A helical minibinder against 3-hydroxyacyl-CoA dehydrogenase

The target was a 3-hydroxyacyl-CoA dehydrogenase from Actinomycetota, or possibly one domain of it. The site lay mostly on β-strands, where hydrophobic and small polar side chains mixed with arginines and glutamates. A 71-residue minibinder met this surface with its first two helices. All structures and outcomes here were computed predictions, untested by experiment.

Target sequence: MLAFYLEPAPAEPVVVPAKLYLVPTPEYFGRDVEDYSDPEFLAQPSPLSELPEIQEWVTKFALSVVEIWGGRRSANQLARWCHRQVHQQLLVKSSTIKGAPKIRKIYISQPIEGVAETTVTLRIGERVRSLILRFEGVDKRWLCTELVLL

Starting binder: DRRRLFERFLERIFRRSRKAPLSQVEAILEDALEDGGDDAEEIIRVAFEVAEKYFPRSDRRYRRLRRRFRL

Co-folded model of the target and the binder:
Amino acid sequence: MLAFYLEPAPAEPVVVPAKLYLVPTPEYFGRDVEDYSDPEFLAQPSPLSELPEIQEWVTKFALSVVEIWGGRRSANQLARWCHRQVHQQLLVKSSTIKGAPKIRKIYISQPIEGVAETTVTLRIGERVRSLILRFEGVDKRWLCTELVLL
Amino acid sequence: DRRRLFERFLERIFRRSRKAPLSQVEAILEDALEDGGDDAEEIIRVAFEVAEKYFPRSDRRYRRLRRRFRL
């Protein structure tokens, strides 16, 4: 029996940007014609229906990062899920943190469709730190494009 | 540069919604304050420098945040 006294492991404030659905609004569509020449517009994200559920993915990704830092997981296992600069960061930081960092809470904002701006609060030994992760939905996956430990 | 990346992150989340992102930012500031490291003051200062571009000082949630993390 899952005891109803069990403390929740992840924080659950699900932050859904109120206006994400409205990004393709009638007002926004008028600007789409001018945006067709924008390189950012040409590199469109995957539809949300083709992407993993974001909260589950961020949780798995954050756990993998923690394991890489502790030396229990190879940074190469995340190579396909990371922008090159993020992957290089993980290679450099592999096995550099003693102890087992613990996830405290996960916050997710999706300011536009196909982009997730996330914060993972962590306990690392006696320290409390925030991990910022940015994901873009491309090629049916959430690609990590920024990783910052504050 | 951690400061520049943090600033860009804040700008990206504040641009679209003023309500939801404040709890995410509050969590970061709580961590900074609890940790008490050398970076805590800078993290808090940077967060408010960016937030002032997006939140009027009369905003109730923003005022509460400012009072809580006053430098």

Every mutation was made in the binder, starting from the running best. Residues numbered above 100 always belong to the target.

The first mutant combined Arg2Tyr, Leu5Ala, Arg16Ala and Gln24Val. Arg2 had rested on Leu150, Leu5 on Val148 and Arg16 on Pro111, while Gln24 hydrogen-bonded to Ser109, Thr119 and the Glu117 backbone. Predicted binding was far weaker, and the binder could not be placed reliably. Valine cannot make glutamine's hydrogen bonds and the alanines offered less surface, so several losses may have added up.

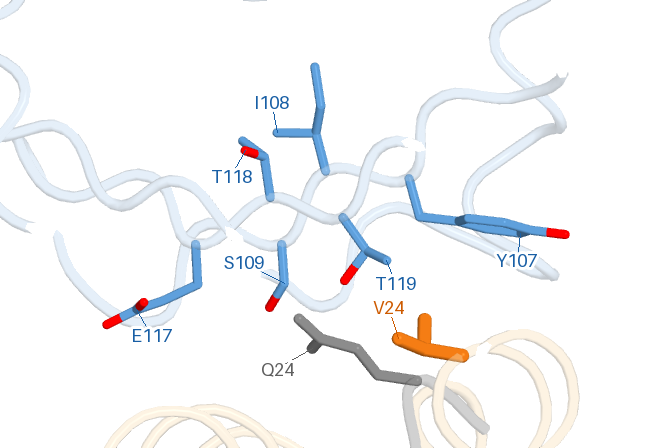
Gln24Val near the target's Tyr107, Ser109, Glu117 and Thr119, with the old side chain gray, the new one orange and target residues blue. Only one of the repeated predictions is pictured each time, with dashes for its possible hydrogen bonds; the discussion ignores those that don't recur across predictions.

Leu5Ser, Phe6Asp, Ala20Phe and Ile28Tyr came next. Ala20 had no lasting contact, but Leu5 touched Val148, Phe6 lay against Ile132 and Leu150, and Ile28 met Thr119, Ser130 and Ile132. The set was predicted to impair binding severely, leaving no dependable model of the complex. Putting serine and a charged aspartate against hydrocarbon was one plausible cause.

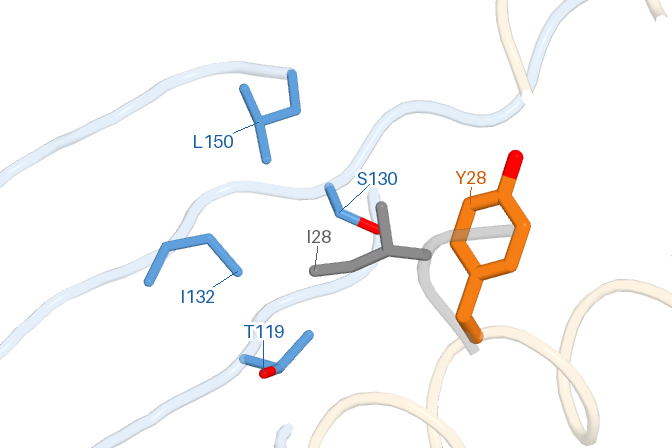
Ile28Tyr with the target's Thr119, Ser130, Ile132 and Leu150.

Another mutant carried Arg3Phe, Leu5Met, Gln24His and Asp31Asn. Arg3 stood clear of the target, Leu5 and Gln24 had the partners already described, and Asp31 formed a salt bridge with Arg104 and a hydrogen bond with Ser130. This design was predicted to bind better and became the running best. Phe3 stayed clear, while Met5 reached Glu146 as well as Val148. His24 kept the bonds to Ser109 and Thr119 and added packing on Ile108, Ser109 and Thr118. Asn31 hydrogen-bonded to Arg104, Ser130 and the Arg129 backbone, its amide being able to donate as well as accept. A fuller fit to the strands may have helped, though no single mutation could be credited.

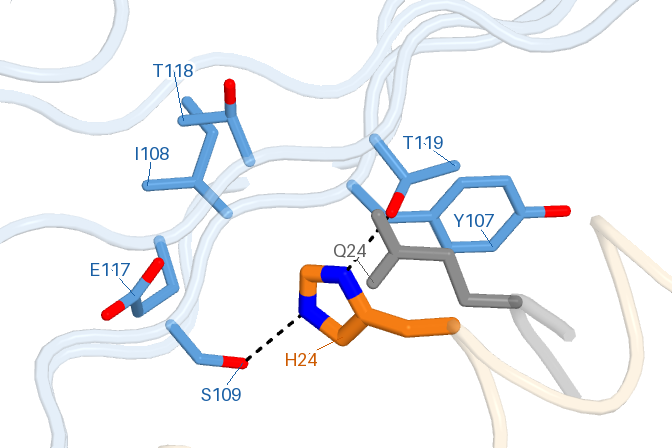
Gln24His among the target's Tyr107, Ile108, Ser109, Thr118 and Thr119.

Phe6Leu, made alone, replaced the ring that spanned Ile132 and Leu150. The result was a predicted loss. Leu6 reached only Leu150, and the binder's Ile28 also lost touch with Ile132. Leucine was hydrophobic but apparently too small to cover the patch.

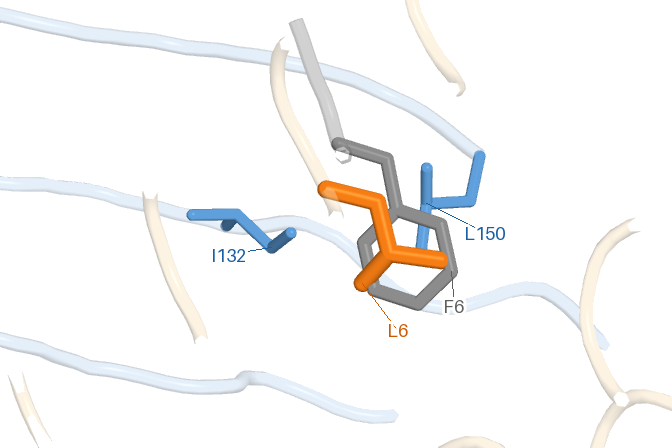
Phe6Leu beside the target's Ile132 and Leu150.

Arg16Gly removed a side chain that lay on the loop residues Pro111 and Ile112. Predicted binding was essentially unchanged, and the arginine was kept. The binder shifted and Gly16 only grazed Pro111, suggesting that this loop contact contributed little.

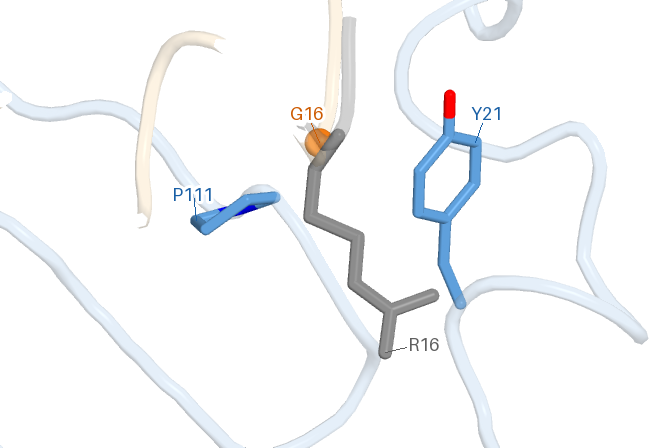
Arg16Gly near the target's Tyr21 and Pro111, with the old binder overlaid on the new pose.

Arg12Pro, Ser23Arg, Ile28Leu and Glu34Ala were tried together. Arg12 had formed salt bridges with Glu117 and Glu146, and Glu34 with Arg104 and Arg123. Ser23 touched Tyr107, and Ile28 by now sat against Thr119, Ile132 and Leu150. They were predicted to weaken binding greatly, and no trustworthy pose emerged. Charge pairing was removed on both helices and proline tends to break a helix, so the conservative Ile28Leu could not be judged separately.

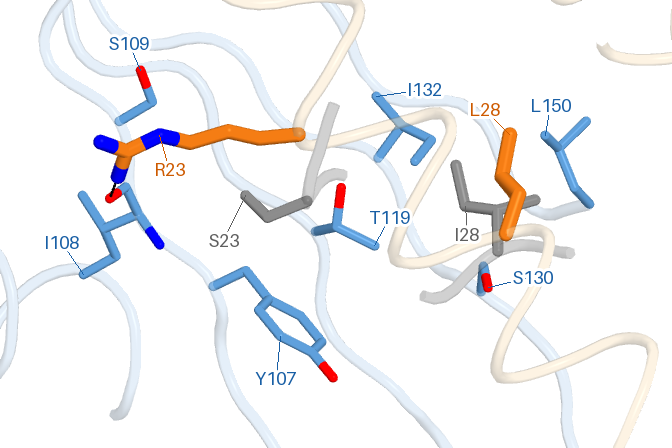
Ile28Leu and Ser23Arg with the target's Tyr107, Ser109, Thr119, Ile132 and Leu150.

The next mutant joined Phe6Leu, Phe9Ile, Arg16Leu and Ile28Tyr. Both phenylalanines and Ile28 had converged on Ile132, with Phe9 also against Glu117 and Arg16 on the loop. A large predicted loss followed. In the displaced binder, Leu6 again missed Ile132, Ile9 traded Glu117 for Glu146, and Leu16 made only glancing contacts. Tyr28 kept its neighbors and hydrogen-bonded to Thr119. That bond evidently could not make up for reshaping the hydrophobic cluster.

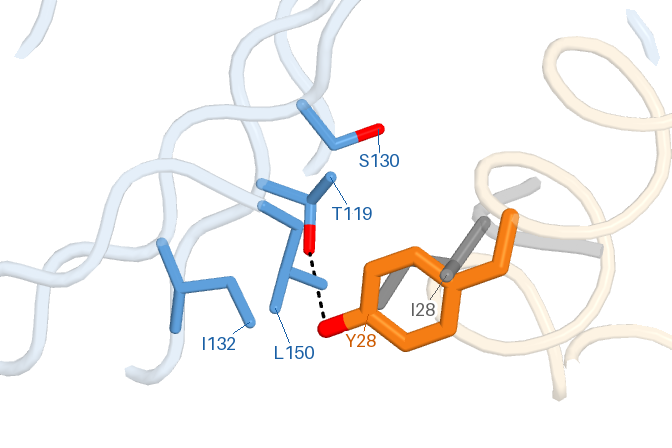
Ile28Tyr against the target's Thr119, Ser130, Ile132 and Leu150.

Met5Gly, Phe6Tyr, Phe9Asp and Asn31Lys altered the packing on Val148, Ile132 and Leu150 and the hydrogen bonds around Ser130. Predicted binding was much weaker, with no reliable placement. Likely contributors included the loss of methionine's surface, an aspartate brought toward Glu117 and a lysine brought toward Arg104.

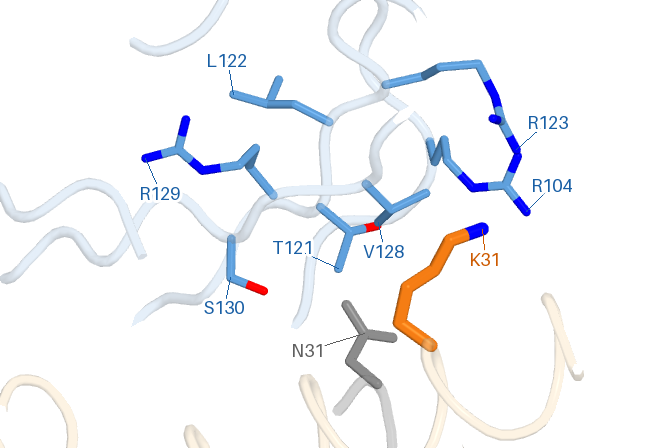
Asn31Lys near the target's Arg104, Thr121, Val128, Arg129 and Ser130.

Arg16Tyr returned to the position facing Pro111 and Ile112. It was predicted to bind about as well as the running best and was not adopted. Tyr16 touched the same two residues in a shifted pose. With both glycine and a large ring tolerated, the position seemed undemanding.

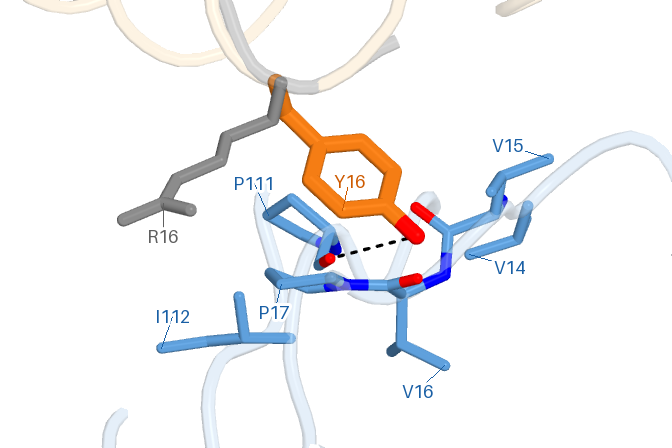
Arg16Tyr near the target's Val14, Pro17, Pro111 and Ile112, with the old binder overlaid on the new pose.

Met5Ile, Lys19Leu, Glu30Ile and Asp35Val followed. Met5 had touched Glu146 and Val148, while Lys19 and Glu30 had little or no contact. Asp35 paired with Arg127 and hydrogen-bonded to the Val128 backbone. The mutant was predicted to bind far worse. Ile5 kept both partners, and Leu19 and Ile30 stayed off the target, but Val35 merely leaned on Arg129 as the binder moved. Losing the aspartate's polar interactions was the likeliest cause, though it was not tested alone.

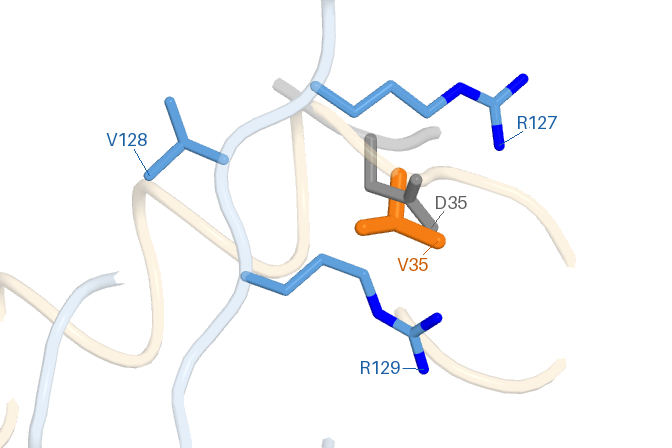
Asp35Val by the target's Arg127, Val128 and Arg129, with the old binder overlaid on the new pose.

Arg12Gly stripped away the side chain that bridged Glu117 and Glu146 while lying near the like-charged Arg134. It was predicted to impair binding. Gly12 only brushed Pro111, the pose changed, and Met5 lost Glu146. The two salt bridges had probably outweighed the nearby repulsion, and glycine may also have loosened the helix.

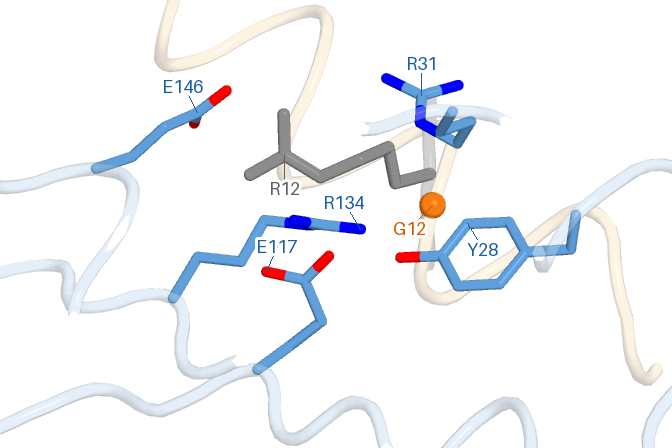
Arg12Gly with the target's Glu117, Arg134 and Glu146.

Arg12Lys changed the same bridging residue, accompanied by Arg18Gly, Glu30Arg and Arg67Glu at positions with little or no contact. Predicted binding was weaker. Lys12 paired only with Glu146, Arg30 skimmed Tyr107, and the other two stayed away. In the shifted complex, the binder's Arg16 took over Glu117, while His24 lost packing on Ile108 and Ser109. Arginine's broad guanidinium group may span two carboxylates better than lysine's amine, although the other mutations clouded the comparison.

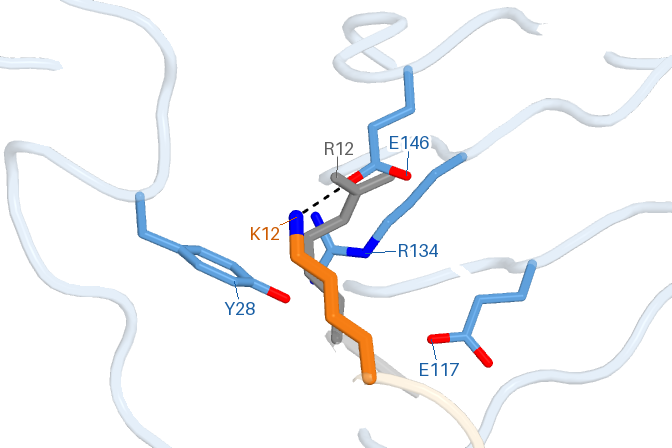
Arg12Lys with the target's Glu117, Arg134 and Glu146.

Ile28Gln put an amide where hydrocarbon had met Thr119, Ile132 and Leu150. This single mutation was predicted to weaken binding sharply. Gln28 hydrogen-bonded to Thr119 and Ser130 but gave up the packing, and the binder slid. As with tyrosine here, new hydrogen bonds seemed a poor substitute for a compact nonpolar fit.

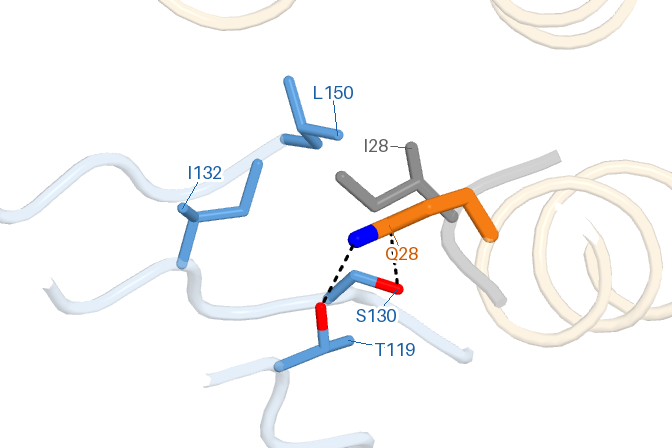
Ile28Gln among the target's Thr119, Ser130, Ile132 and Leu150.

Arg12Glu, Arg15Lys, Glu30Gln and Asn31His formed another mutant. Arg15 and Glu30 had been largely free, whereas Arg12 held the two glutamates and Asn31 bonded to Arg104, Arg129 and Ser130. The predicted loss was large. The binder shifted, Lys15 and Gln30 made no lasting contact, and Glu12 faced the like charge of Glu117. His31 kept only the hydrogen bond to Arg104. Repulsion and lost hydrogen bonds probably both counted.

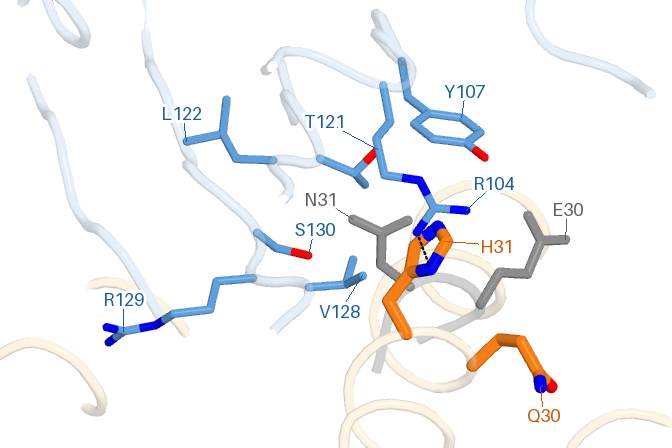
Asn31His and Glu30Gln near the target's Arg104, Tyr107, Val128, Arg129 and Ser130.

Pro21Ala changed a residue early in the second helix that only just reached Ser109. It was predicted to improve binding and became the running best. Ala21 made no steady contact, but the binder settled differently. Arg2 gained a hydrogen bond to the Leu149 backbone, Ile28 exchanged Ile132 for Ser130, and packing was lost between Ser23 and Tyr107 and between His24 and Thr119. These mixed changes did not clearly explain the gain, which may have come indirectly from freeing the backbone of proline's constraint.

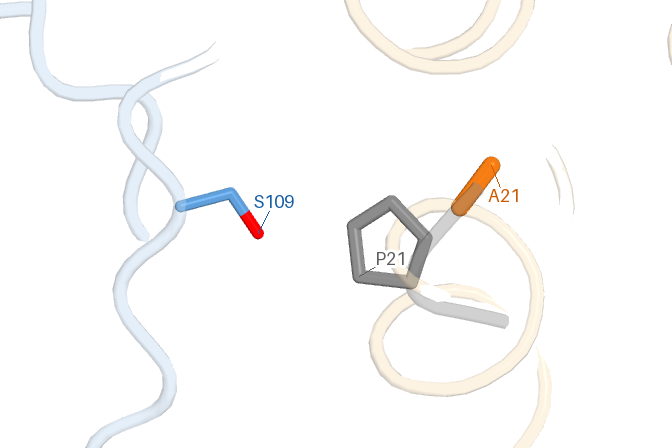
Pro21Ala beside the target's Ser109.

Glu41Pro lay in the third helix, where the glutamate had no regular contact with the target. It made no appreciable difference to predicted binding and was not carried forward. Pro41 was likewise away from the interface, which probably explained the indifference.

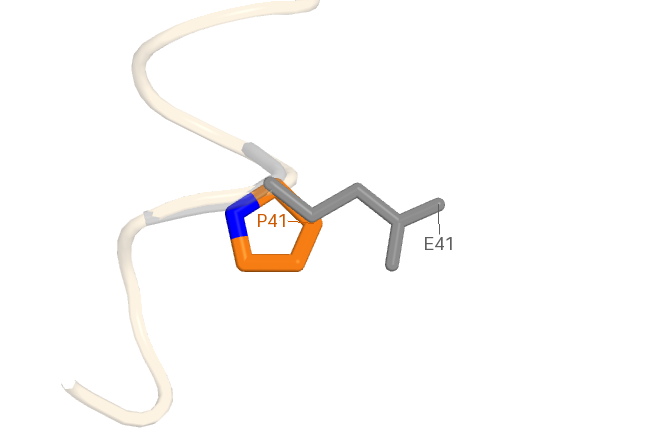
Glu41Pro, with the old binder overlaid on the new pose and no target residue close enough to draw.

Phe9Tyr, Arg12Glu, Asp35Asn and Asp39Ala were then combined. Phe9 had packed against Glu117, Thr118 and Ile132, Arg12 and Asp35 held their salt bridges, and Asp39 lightly touched Arg127 and Leu150. Predicted binding was far weaker. Tyr9 added hydrogen bonds to Thr118 and Thr119, and Glu12 paired with Arg134 but remained beside Glu117. Asn35 kept its backbone bond without the Arg127 salt bridge, Ala39 lost contact, and Asn31 and Glu34 both lost their polar links to Arg104. The disrupted charge pairing probably outweighed the new bonds.

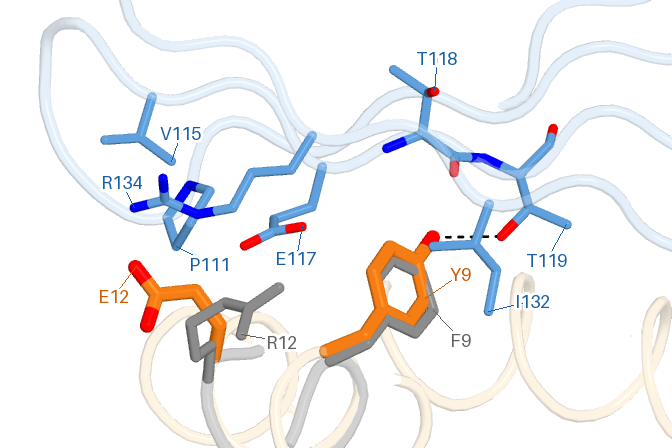
Phe9Tyr and Arg12Glu with the target's Glu117, Thr118, Thr119, Ile132 and Arg134.

The best design overall carried Arg3Phe, Leu5Met, Pro21Ala, Gln24His and Asp31Asn. Its interface was modelled with confidence, and it was predicted to bind far better than the starting binder.

Final binder: DRFRMFERFLERIFRRSRKAALSHVEAILENALEDGGDDAEEIIRVAFEVAEKYFPRSDRRYRRLRRRFRL

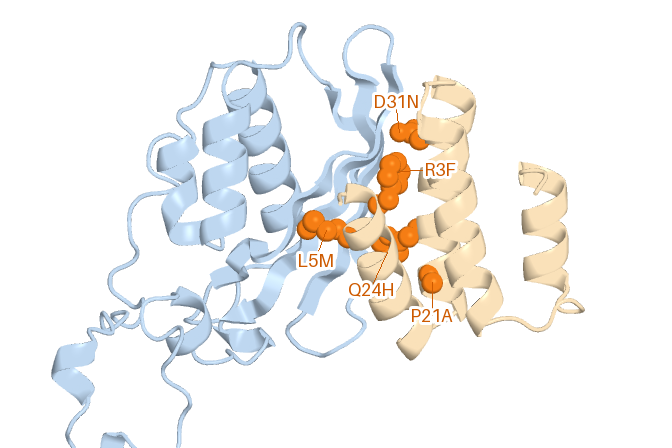
The final complex, with the target pale blue, the binder pale orange and side chains that differ from the start as orange spheres.

The predictions favored a hydrophobic center flanked by matched charges. Single mutations gave the clearest evidence: a full phenylalanine ring at binder position 6 to cover Ile132 and Leu150, a compact nonpolar isoleucine at 28, arginine at 12 to bridge Glu117 and Glu146, and alanine over proline at 21. Combined mutations gave less certain support to Met5 on Val148, Phe9 on Ile132, hydrogen-bonding His24 and Asn31 along the strands, and acidic residues at 34 and 35 facing Arg104, Arg123 and Arg127. Positions 16 and 41 tolerated substantial change on their own. The predictions argued against shrinking the central hydrophobic side chains, trading their packing for hydrogen bonds, and removing or reversing the charges that paired with the target on either side.